Interviewer: The target is a DUF1844 domain-containing protein from Alphaproteobacteria, possibly just one domain of it, and the binder is a nanobody.

Target sequence: MSPDSSNEPVDVRLTADEALVLFDLLSRWTEGADVARPTPEMFETSAEPIALVGLLSQLQKQLVAPFERDFAEQVDRARARLMASYGEDFQLGA

Starting nanobody: QVKLEESGGGSVQAGGSLRLSCAASGHTFLNYFMGWFRQVPGKEREGVARIISLSGTTWYADSVRDRFTISQDNAKNTVYLQMNSLKLEDTAIYYCTLGRVSGGAGYGDYAVWGQGTQVTVSS

This is the structural model for those sequences.
Amino acid sequence: MSPDSSNEPVDVRLTADEALVLFDLLSRWTEGADVARPTPEMFETSAEPIALVGLLSQLQKQLVAPFERDFAEQVDRARARLMASYGEDFQLGA
Amino acid sequence: QVKLEESGGGSVQAGGSLRLSCAASGHTFLNYFMGWFRQVPGKEREGVARIISLSGTTWYADSVRDRFTISQDNAKNTVYLQMNSLKLEDTAIYYCTLGRVSGGAGYGDYAVWGQGTQVTVSS
């Protein structure tokens, strides 16, 4: 495109469990006041939370599970499977 | 203190159309949903349509799919339900709802309900 062609879309593939857990996390971070969320100091700039909102919007468009009555159970099972695969004590950058 | 004001109900002959509106005030959630339920006296409330504010993703009950359309105007914090090809069984009190998108509850946490507006379909 005559404008900036660096803005072409990138396809990313997640497992169903990863998508559900990310949806749950990002949904909690974007709820109103009184929920725990990263402080601004954890980000280099506001571009990072902006990108996370974009990811959440794409997850909302693709996932049907949040409409289902057993959604909470599906999330719990997805968490359990991921923890069984990687360990309950898994940490970023530890 | 979220308030919902419904409008647009009334009487119409079968095959006709109506448009319901619901304006929300008193909130500024980034990520929420609005929707419509309906109730026939003596029966449980039935979900009709939902829309997710952030993504615009919609959901419809099977009984209204392809006849009803939910849409939003985020600048006015208002959702609309366009009801086409109305049938006698669509007669009900229609309630606007607003809910938070909670990760654990999904799209089922209905925090606020409107007063309801009557829709009557006659032959």

Where do they meet?

Designer: At a largely helical site that includes target F23, V53, Q60 and F67, plus a loop carrying E31 and D34. Numbering is sequential along each chain, without an antibody scheme. The structures, and whether each change helps or hurts binding, are computed predictions that no measurement has confirmed.

Interviewer: The first candidate has I to Q at position 52 and S to G at position 102. What happens?

Designer: I52, in CDR2, rests against target Q60 and F67, while S102, in CDR3, hydrogen-bonds to target E31. The candidate scores far below the starting design, which remains the incumbent. No reliable pose emerges, though losing a hydrophobic side chain and a hydroxyl could both matter.

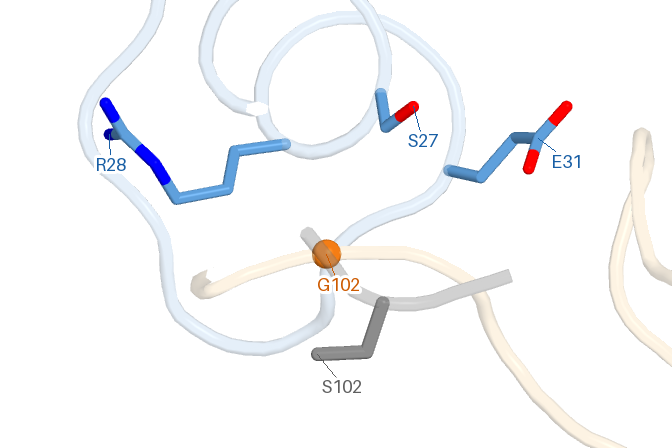
S to G at position 102 beside target S27, R28 and E31, with the old side chain gray, the new orange and target residues blue. Here and below, any dashes link polar atoms that lie close in one sampled model; the text goes by what most predictions agree on, which may be fewer bonds.

Interviewer: What about I to L at position 52, with A to S at position 105?

Designer: I52 has those same partners, and A105 in CDR3 has no lasting contact. Predicted affinity increases, making this the incumbent. L52 still meets target Q60 and F67, and S105 adds a hydrogen bond to the backbone of target P66. That bond or leucine's shape could be responsible.

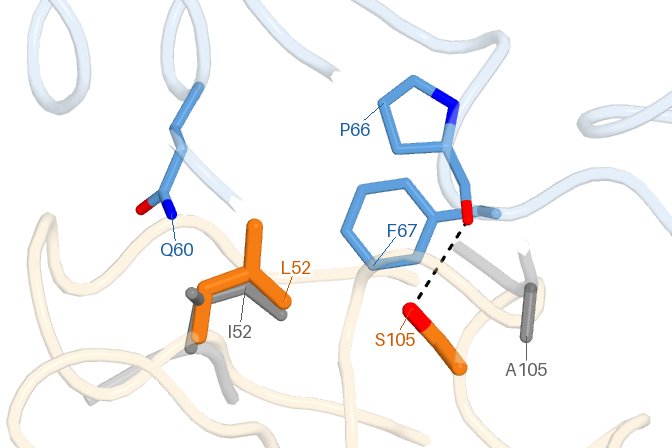
I to L at position 52 and A to S at position 105, with target Q60, P66 and F67.

Interviewer: And V to I at position 101, with G to F at position 106?

Designer: Both lie in CDR3. V101 touches target F23 and hydrogen-bonds through its backbone to target E31, while G106 has no regular partner. The predicted effect is negative. I101 keeps valine's contacts, but F106 only grazes target F67, and binder R50 loses its hydrogen bond to that residue's backbone. The added bulk may disturb the fit.

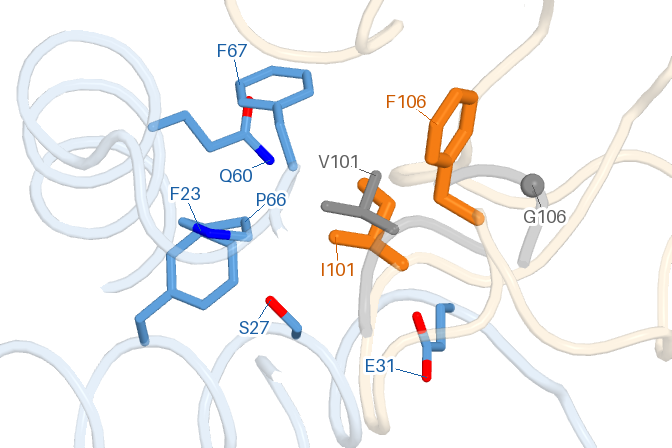
V to I at position 101 and G to F at position 106, with target F23, E31 and F67.

Interviewer: How does F to I at position 33 fare alongside V to P at position 101?

Designer: F33, in CDR1, makes no consistent contact, and V101 engages target F23 and E31. The pair is predicted to strengthen binding and is carried forward. I33 now reaches target F67, and P101 lies against target F23 and E31. Extra hydrophobic packing may help, as may proline's stiffening of the loop.

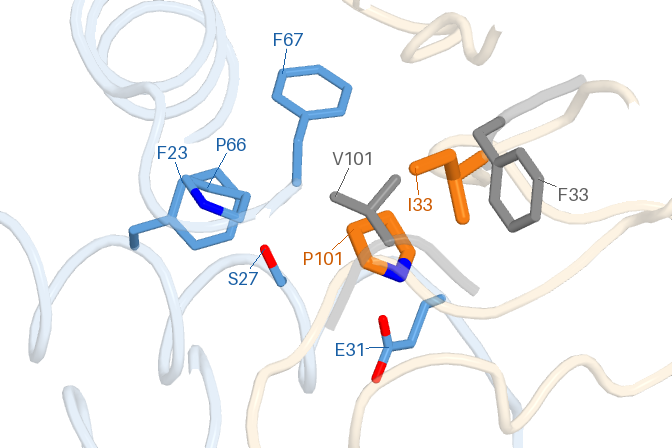
F to I at position 33 and V to P at position 101, with target F23, E31 and F67.

Interviewer: What follows from L to V at position 30 and S to A at position 102?

Designer: L30, in CDR1, contacts target V53. S102 leans on target R28 and hydrogen-bonds to E31 through both backbone and side chain. Predicted affinity decreases sharply. V30 merely brushes target T30, and A102 skims target E31 and F71. Valine is probably too short, and alanine has no hydroxyl to offer the glutamate.

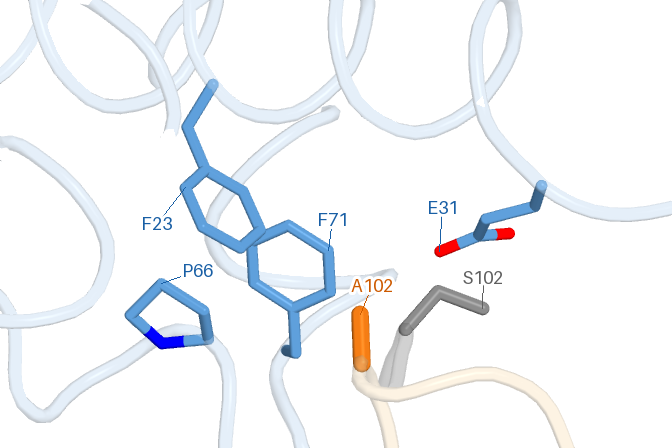
S to A at position 102 near target F23, E31, P66 and F71, with the old binder laid onto the new pose.

Interviewer: Suppose two positions revert, L to I at position 52 and P to V at position 101?

Designer: L52 sits against target Q60 and F67, and P101 against target F23 and E31. This scores far below the incumbent. I52 keeps the same partners, and V101 touches target F23 and S27 and regains its backbone bond to E31. However, binder N31 loses a backbone hydrogen bond with target T30, and binder R100 its salt bridge with target D34. One or both of the replaced residues may help position the surrounding loops.

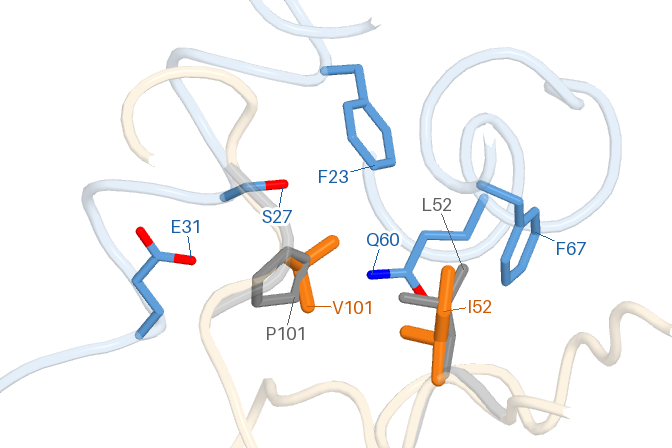
L to I at position 52 and P to V at position 101, with target F23, E31, Q60 and F67.

Interviewer: What about R to I at position 50 and L to Q at position 54?

Designer: In CDR2, R50 lies against target F67, and L54 covers target V53, L56, S57 and Q60. The predicted effect is strongly negative, with no dependable pose. Polar glutamine may suit that partly hydrophobic helix face poorly, though the missing arginine could also matter.

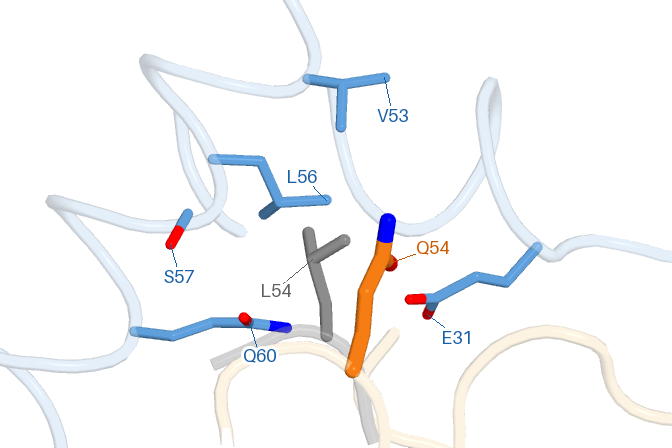
L to Q at position 54, with target V53, L56, S57 and Q60.

Interviewer: And F to Y at position 29, with S to T at position 55?

Designer: F29, in CDR1, lies along target E31, G32 and A33. S55, in CDR2, touches target S57, Q60 and K61, hydrogen-bonding to Q60 through backbone and side chain. The pair is predicted to be about neutral, so the incumbent stays. Y29 lets go of target A33, T55 drops the backbone bond, and binder L54 leaves target S57. These similar side chains apparently preserve enough of the rest.

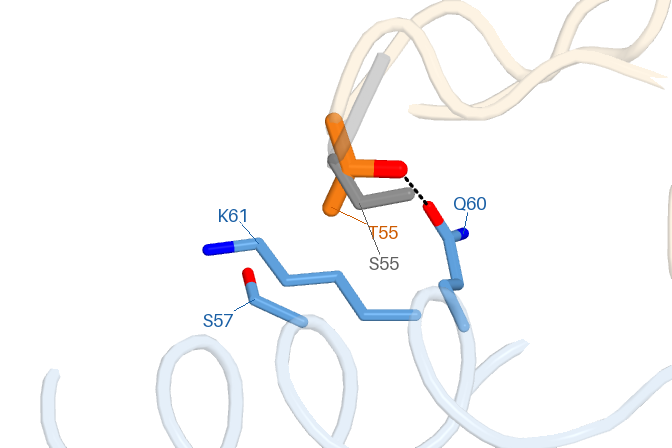
S to T at position 55, with target S57, Q60 and K61.

Interviewer: What comes of I to F at position 33 and L to I at position 52?

Designer: Both old residues touch target F67, and L52 also meets target Q60. This is predicted to weaken binding greatly. I52 retains its partners, but F33 disengages, and binder N31 loses its backbone bond with target T30. Poorer packing around target F67 is a plausible cause.

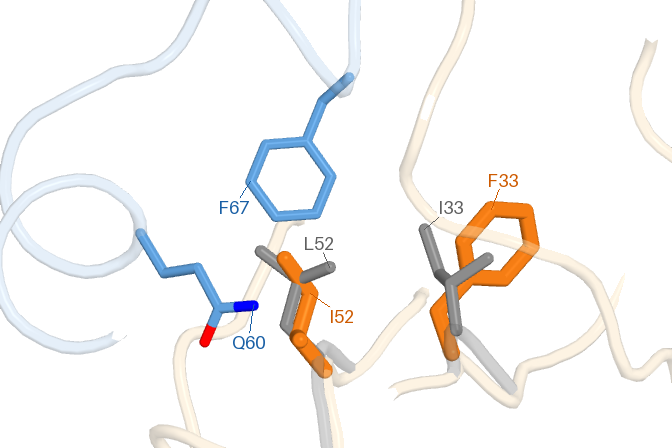
I to F at position 33 and L to I at position 52, with target Q60 and F67.

Interviewer: How about F to K at position 29 and S to T at position 102?

Designer: F29 covers the target loop from E31 to A33, and S102 engages target R28 and E31. The candidate scores far below the incumbent. K29 finds no stable partner, and T102 touches target S27 instead. Binder R100 switches its salt bridge from target D34 to E31, while binder N31 and G103 lose backbone bonds to target T30 and D24, respectively. Losing the ring or adding threonine's methyl may unsettle this network.

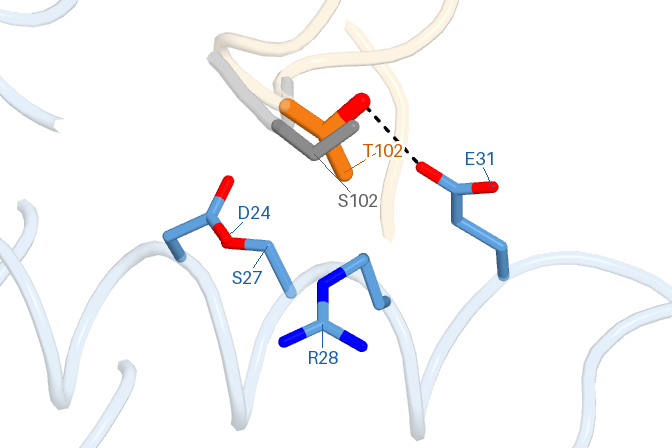
S to T at position 102, with target D24, S27, R28 and E31.

Interviewer: And F to Y at position 29 again, now with S to A at position 55?

Designer: F29 starts on that same loop, and S55 on target S57, Q60 and K61. Predicted affinity is essentially unchanged, and neither substitution is kept. Y29 again misses target A33. A55 retains the packing and the backbone bond to target Q60, and binder L54 gains its own backbone bond there. The serine hydroxyl therefore looks dispensable.

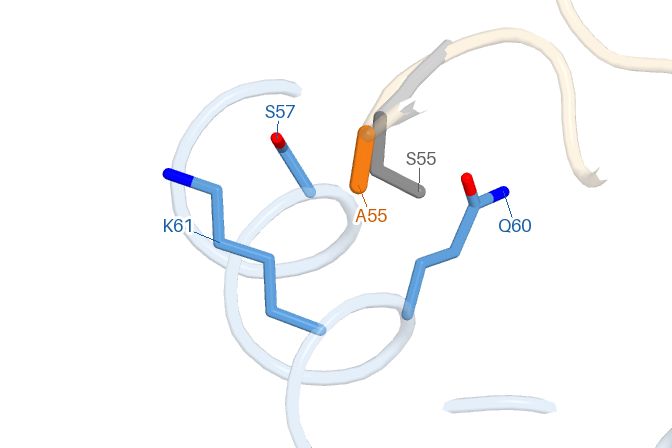
S to A at position 55, with target S57, Q60 and K61.

Interviewer: What happens with P to I at position 101 and Y to N at position 107?

Designer: P101 contacts target F23 and E31, and Y107, in CDR3, rests on target R69. The pair is predicted to be deleterious. I101 touches F23 and bonds to E31 through its backbone, while N107 keeps R69 and adds a hydrogen bond to that residue's backbone. The contacts do not readily explain the decline.

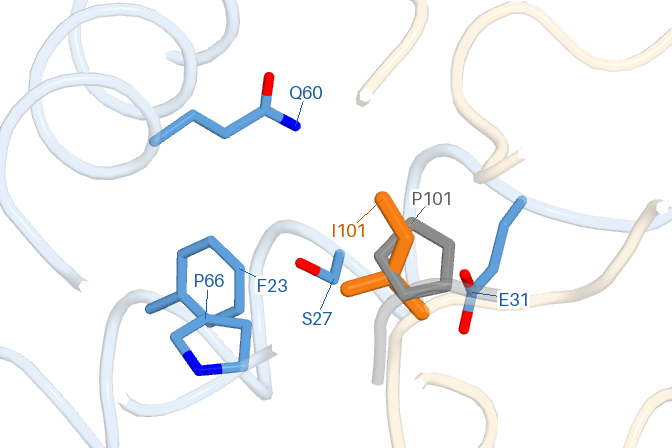
P to I at position 101, with target F23, S27 and E31.

Interviewer: And L to I at position 52, with S to G at position 102?

Designer: L52 meets target Q60 and F67, and S102 target R28 and E31. Predicted affinity decreases steeply. I52 holds the same contacts, but G102 only grazes target D24, S27, E31 and F71. The lost hydrogen bonds probably contribute, although isoleucine may too.

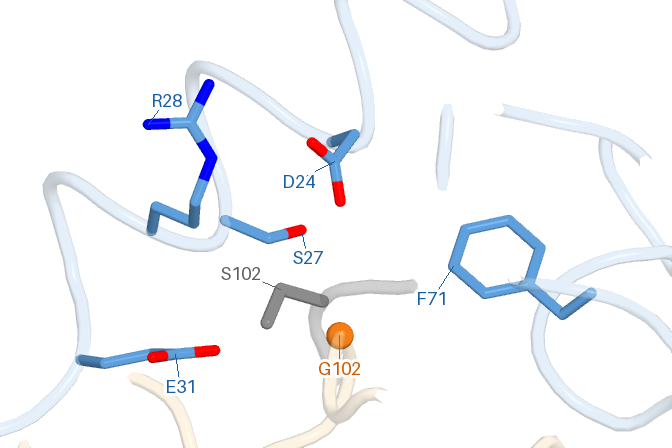
S to G at position 102, with target D24, S27, R28, E31 and F71.

Interviewer: What about L to P at position 54 and R to Y at position 100?

Designer: L54 sits on the target helix between V53 and Q60. R100, in CDR3, touches target E31 and forms a salt bridge with D34. This is predicted to be strongly deleterious, and no trustworthy pose results. Proline may distort CDR2, and tyrosine cannot supply arginine's charge.

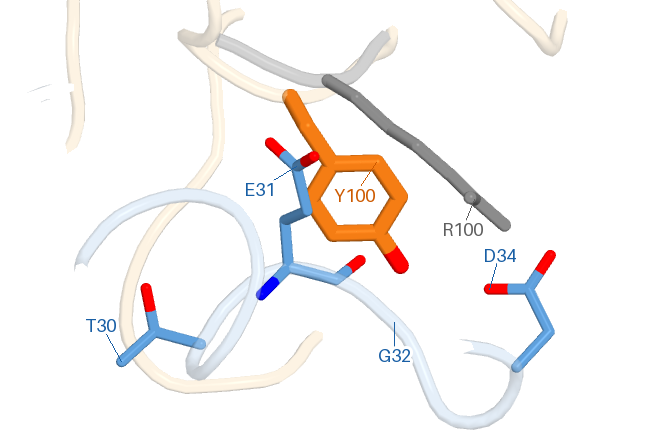
R to Y at position 100 near target T30, E31, G32 and D34, with the variant laid onto the earlier design's pose.

Interviewer: How do L to Y at position 30 and G to R at position 103 fare?

Designer: L30 touches target V53, and the backbone of G103, in CDR3, hydrogen-bonds to target D24. The candidate scores above the incumbent and replaces it. Y30 spans target T30 and V53, while R103 has no persistent contact, and binder N31 loses its backbone bond with target T30. Tyrosine's broader packing may outweigh those losses, but its effect is not isolated.

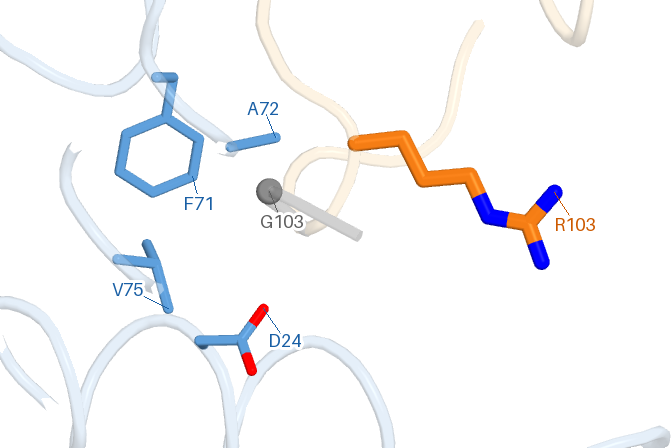
G to R at position 103, with target D24, F71, A72 and V75.

Interviewer: And S to I at position 55, with G to H at position 104?

Designer: S55 hydrogen-bonds to target Q60 and also touches S57 and K61, while G104, in CDR3, brushes target P66 and F71. The predicted effect is strongly negative. I55 keeps S57 and K61 but loses Q60, and H104 has no lasting partner. Binder R103 gains target D24 and V75, and binder Y107 bonds to the backbone of target F67, but these seemingly cannot offset the loss at Q60 or histidine's bulk.

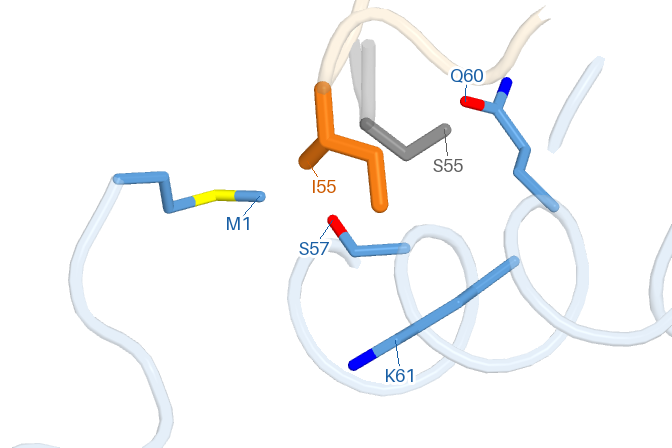
S to I at position 55, with target S57, Q60 and K61.

Interviewer: What of L to H at position 54 and G to L at position 104?

Designer: L54 covers target V53, L56, S57 and Q60, and G104 lightly meets target P66 and F71. This scores far below the incumbent and yields no credible pose. Histidine may fit the helix poorly, or leucine may crowd CDR3.

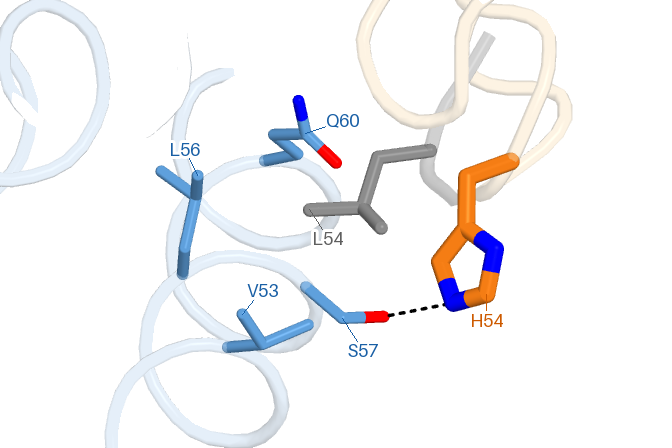
L to H at position 54, with target V53, L56, S57 and Q60.

Interviewer: And R to T at position 100, with P to R at position 101?

Designer: Both old residues touch target E31, with R100 also pairing with target D34 and P101 resting on target F23. This is predicted to weaken binding. The pose shifts: T100 hydrogen-bonds to E31, and R101 forms a salt bridge with target D24 but sits near the positive target residues R28 and R79. CDR1 gains backbone bonds, while binder F29, L54 and Y107 lose some packing. Charge repulsion and the lost D34 and F23 contacts may outweigh the gains.

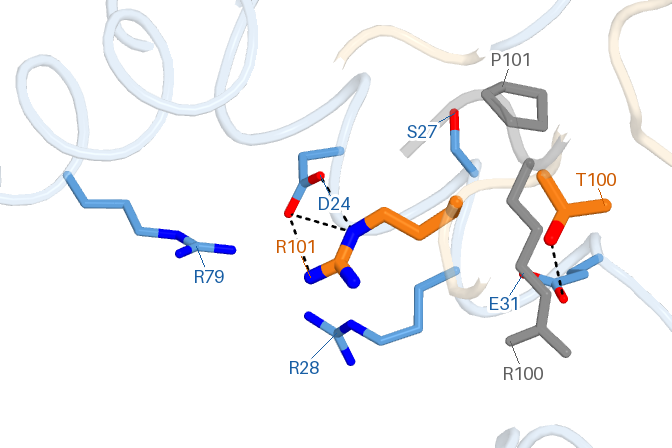
R to T at position 100 and P to R at position 101 near target D24, R28, E31 and R79, with the old binder laid onto the new pose.

Interviewer: Which design is best overall?

Designer: The one carrying Y30, I33, L52, P101, R103 and S105. It scores far above the start, and its interface is predicted with confidence.

Final sequence: QVKLEESGGGSVQAGGSLRLSCAASGHTFYNYIMGWFRQVPGKEREGVARILSLSGTTWYADSVRDRFTISQDNAKNTVYLQMNSLKLEDTAIYYCTLGRPSRGSGYGDYAVWGQGTQVTVSS

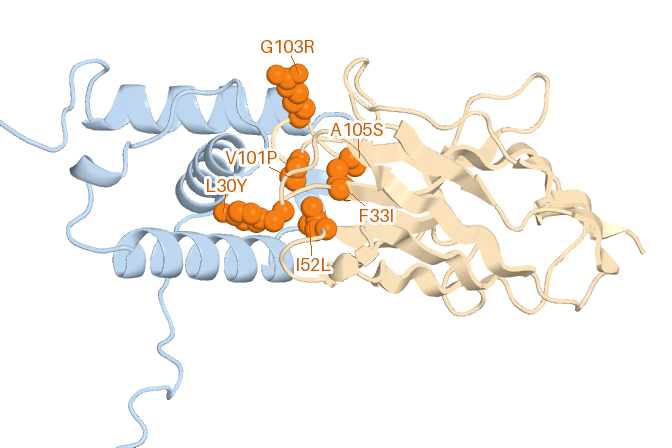
The final complex, with the target pale blue, the binder pale orange and side chains that differ from the start as orange spheres.

Interviewer: What does this target want from a binder?

Designer: The predictions favor surrounding target F67 with aliphatic I33 and L52, supported by binder R50, T57 and W59, with S105 bonding to neighboring target P66. Along the target helix from V53 to Q60, they favor aromatic Y30, hydrophobic L54 and a small residue at position 55, where serine, threonine and alanine all appear acceptable. Binder N31 adds hydrogen bonds to target T30 and Q60.

Around target E31, they favor a ring at binder position 29, arginine at 100 to pair with target D34, proline at 101 against target F23, and serine at 102 for its hydrogen bonds.

Because substitutions come in pairs, individual preferences are inferences. Still, the predictions argue against replacing binder L54 or S102, returning to isoleucine at 52, placing a positive charge at 101, or adding bulky side chains at 55, 104 or 106.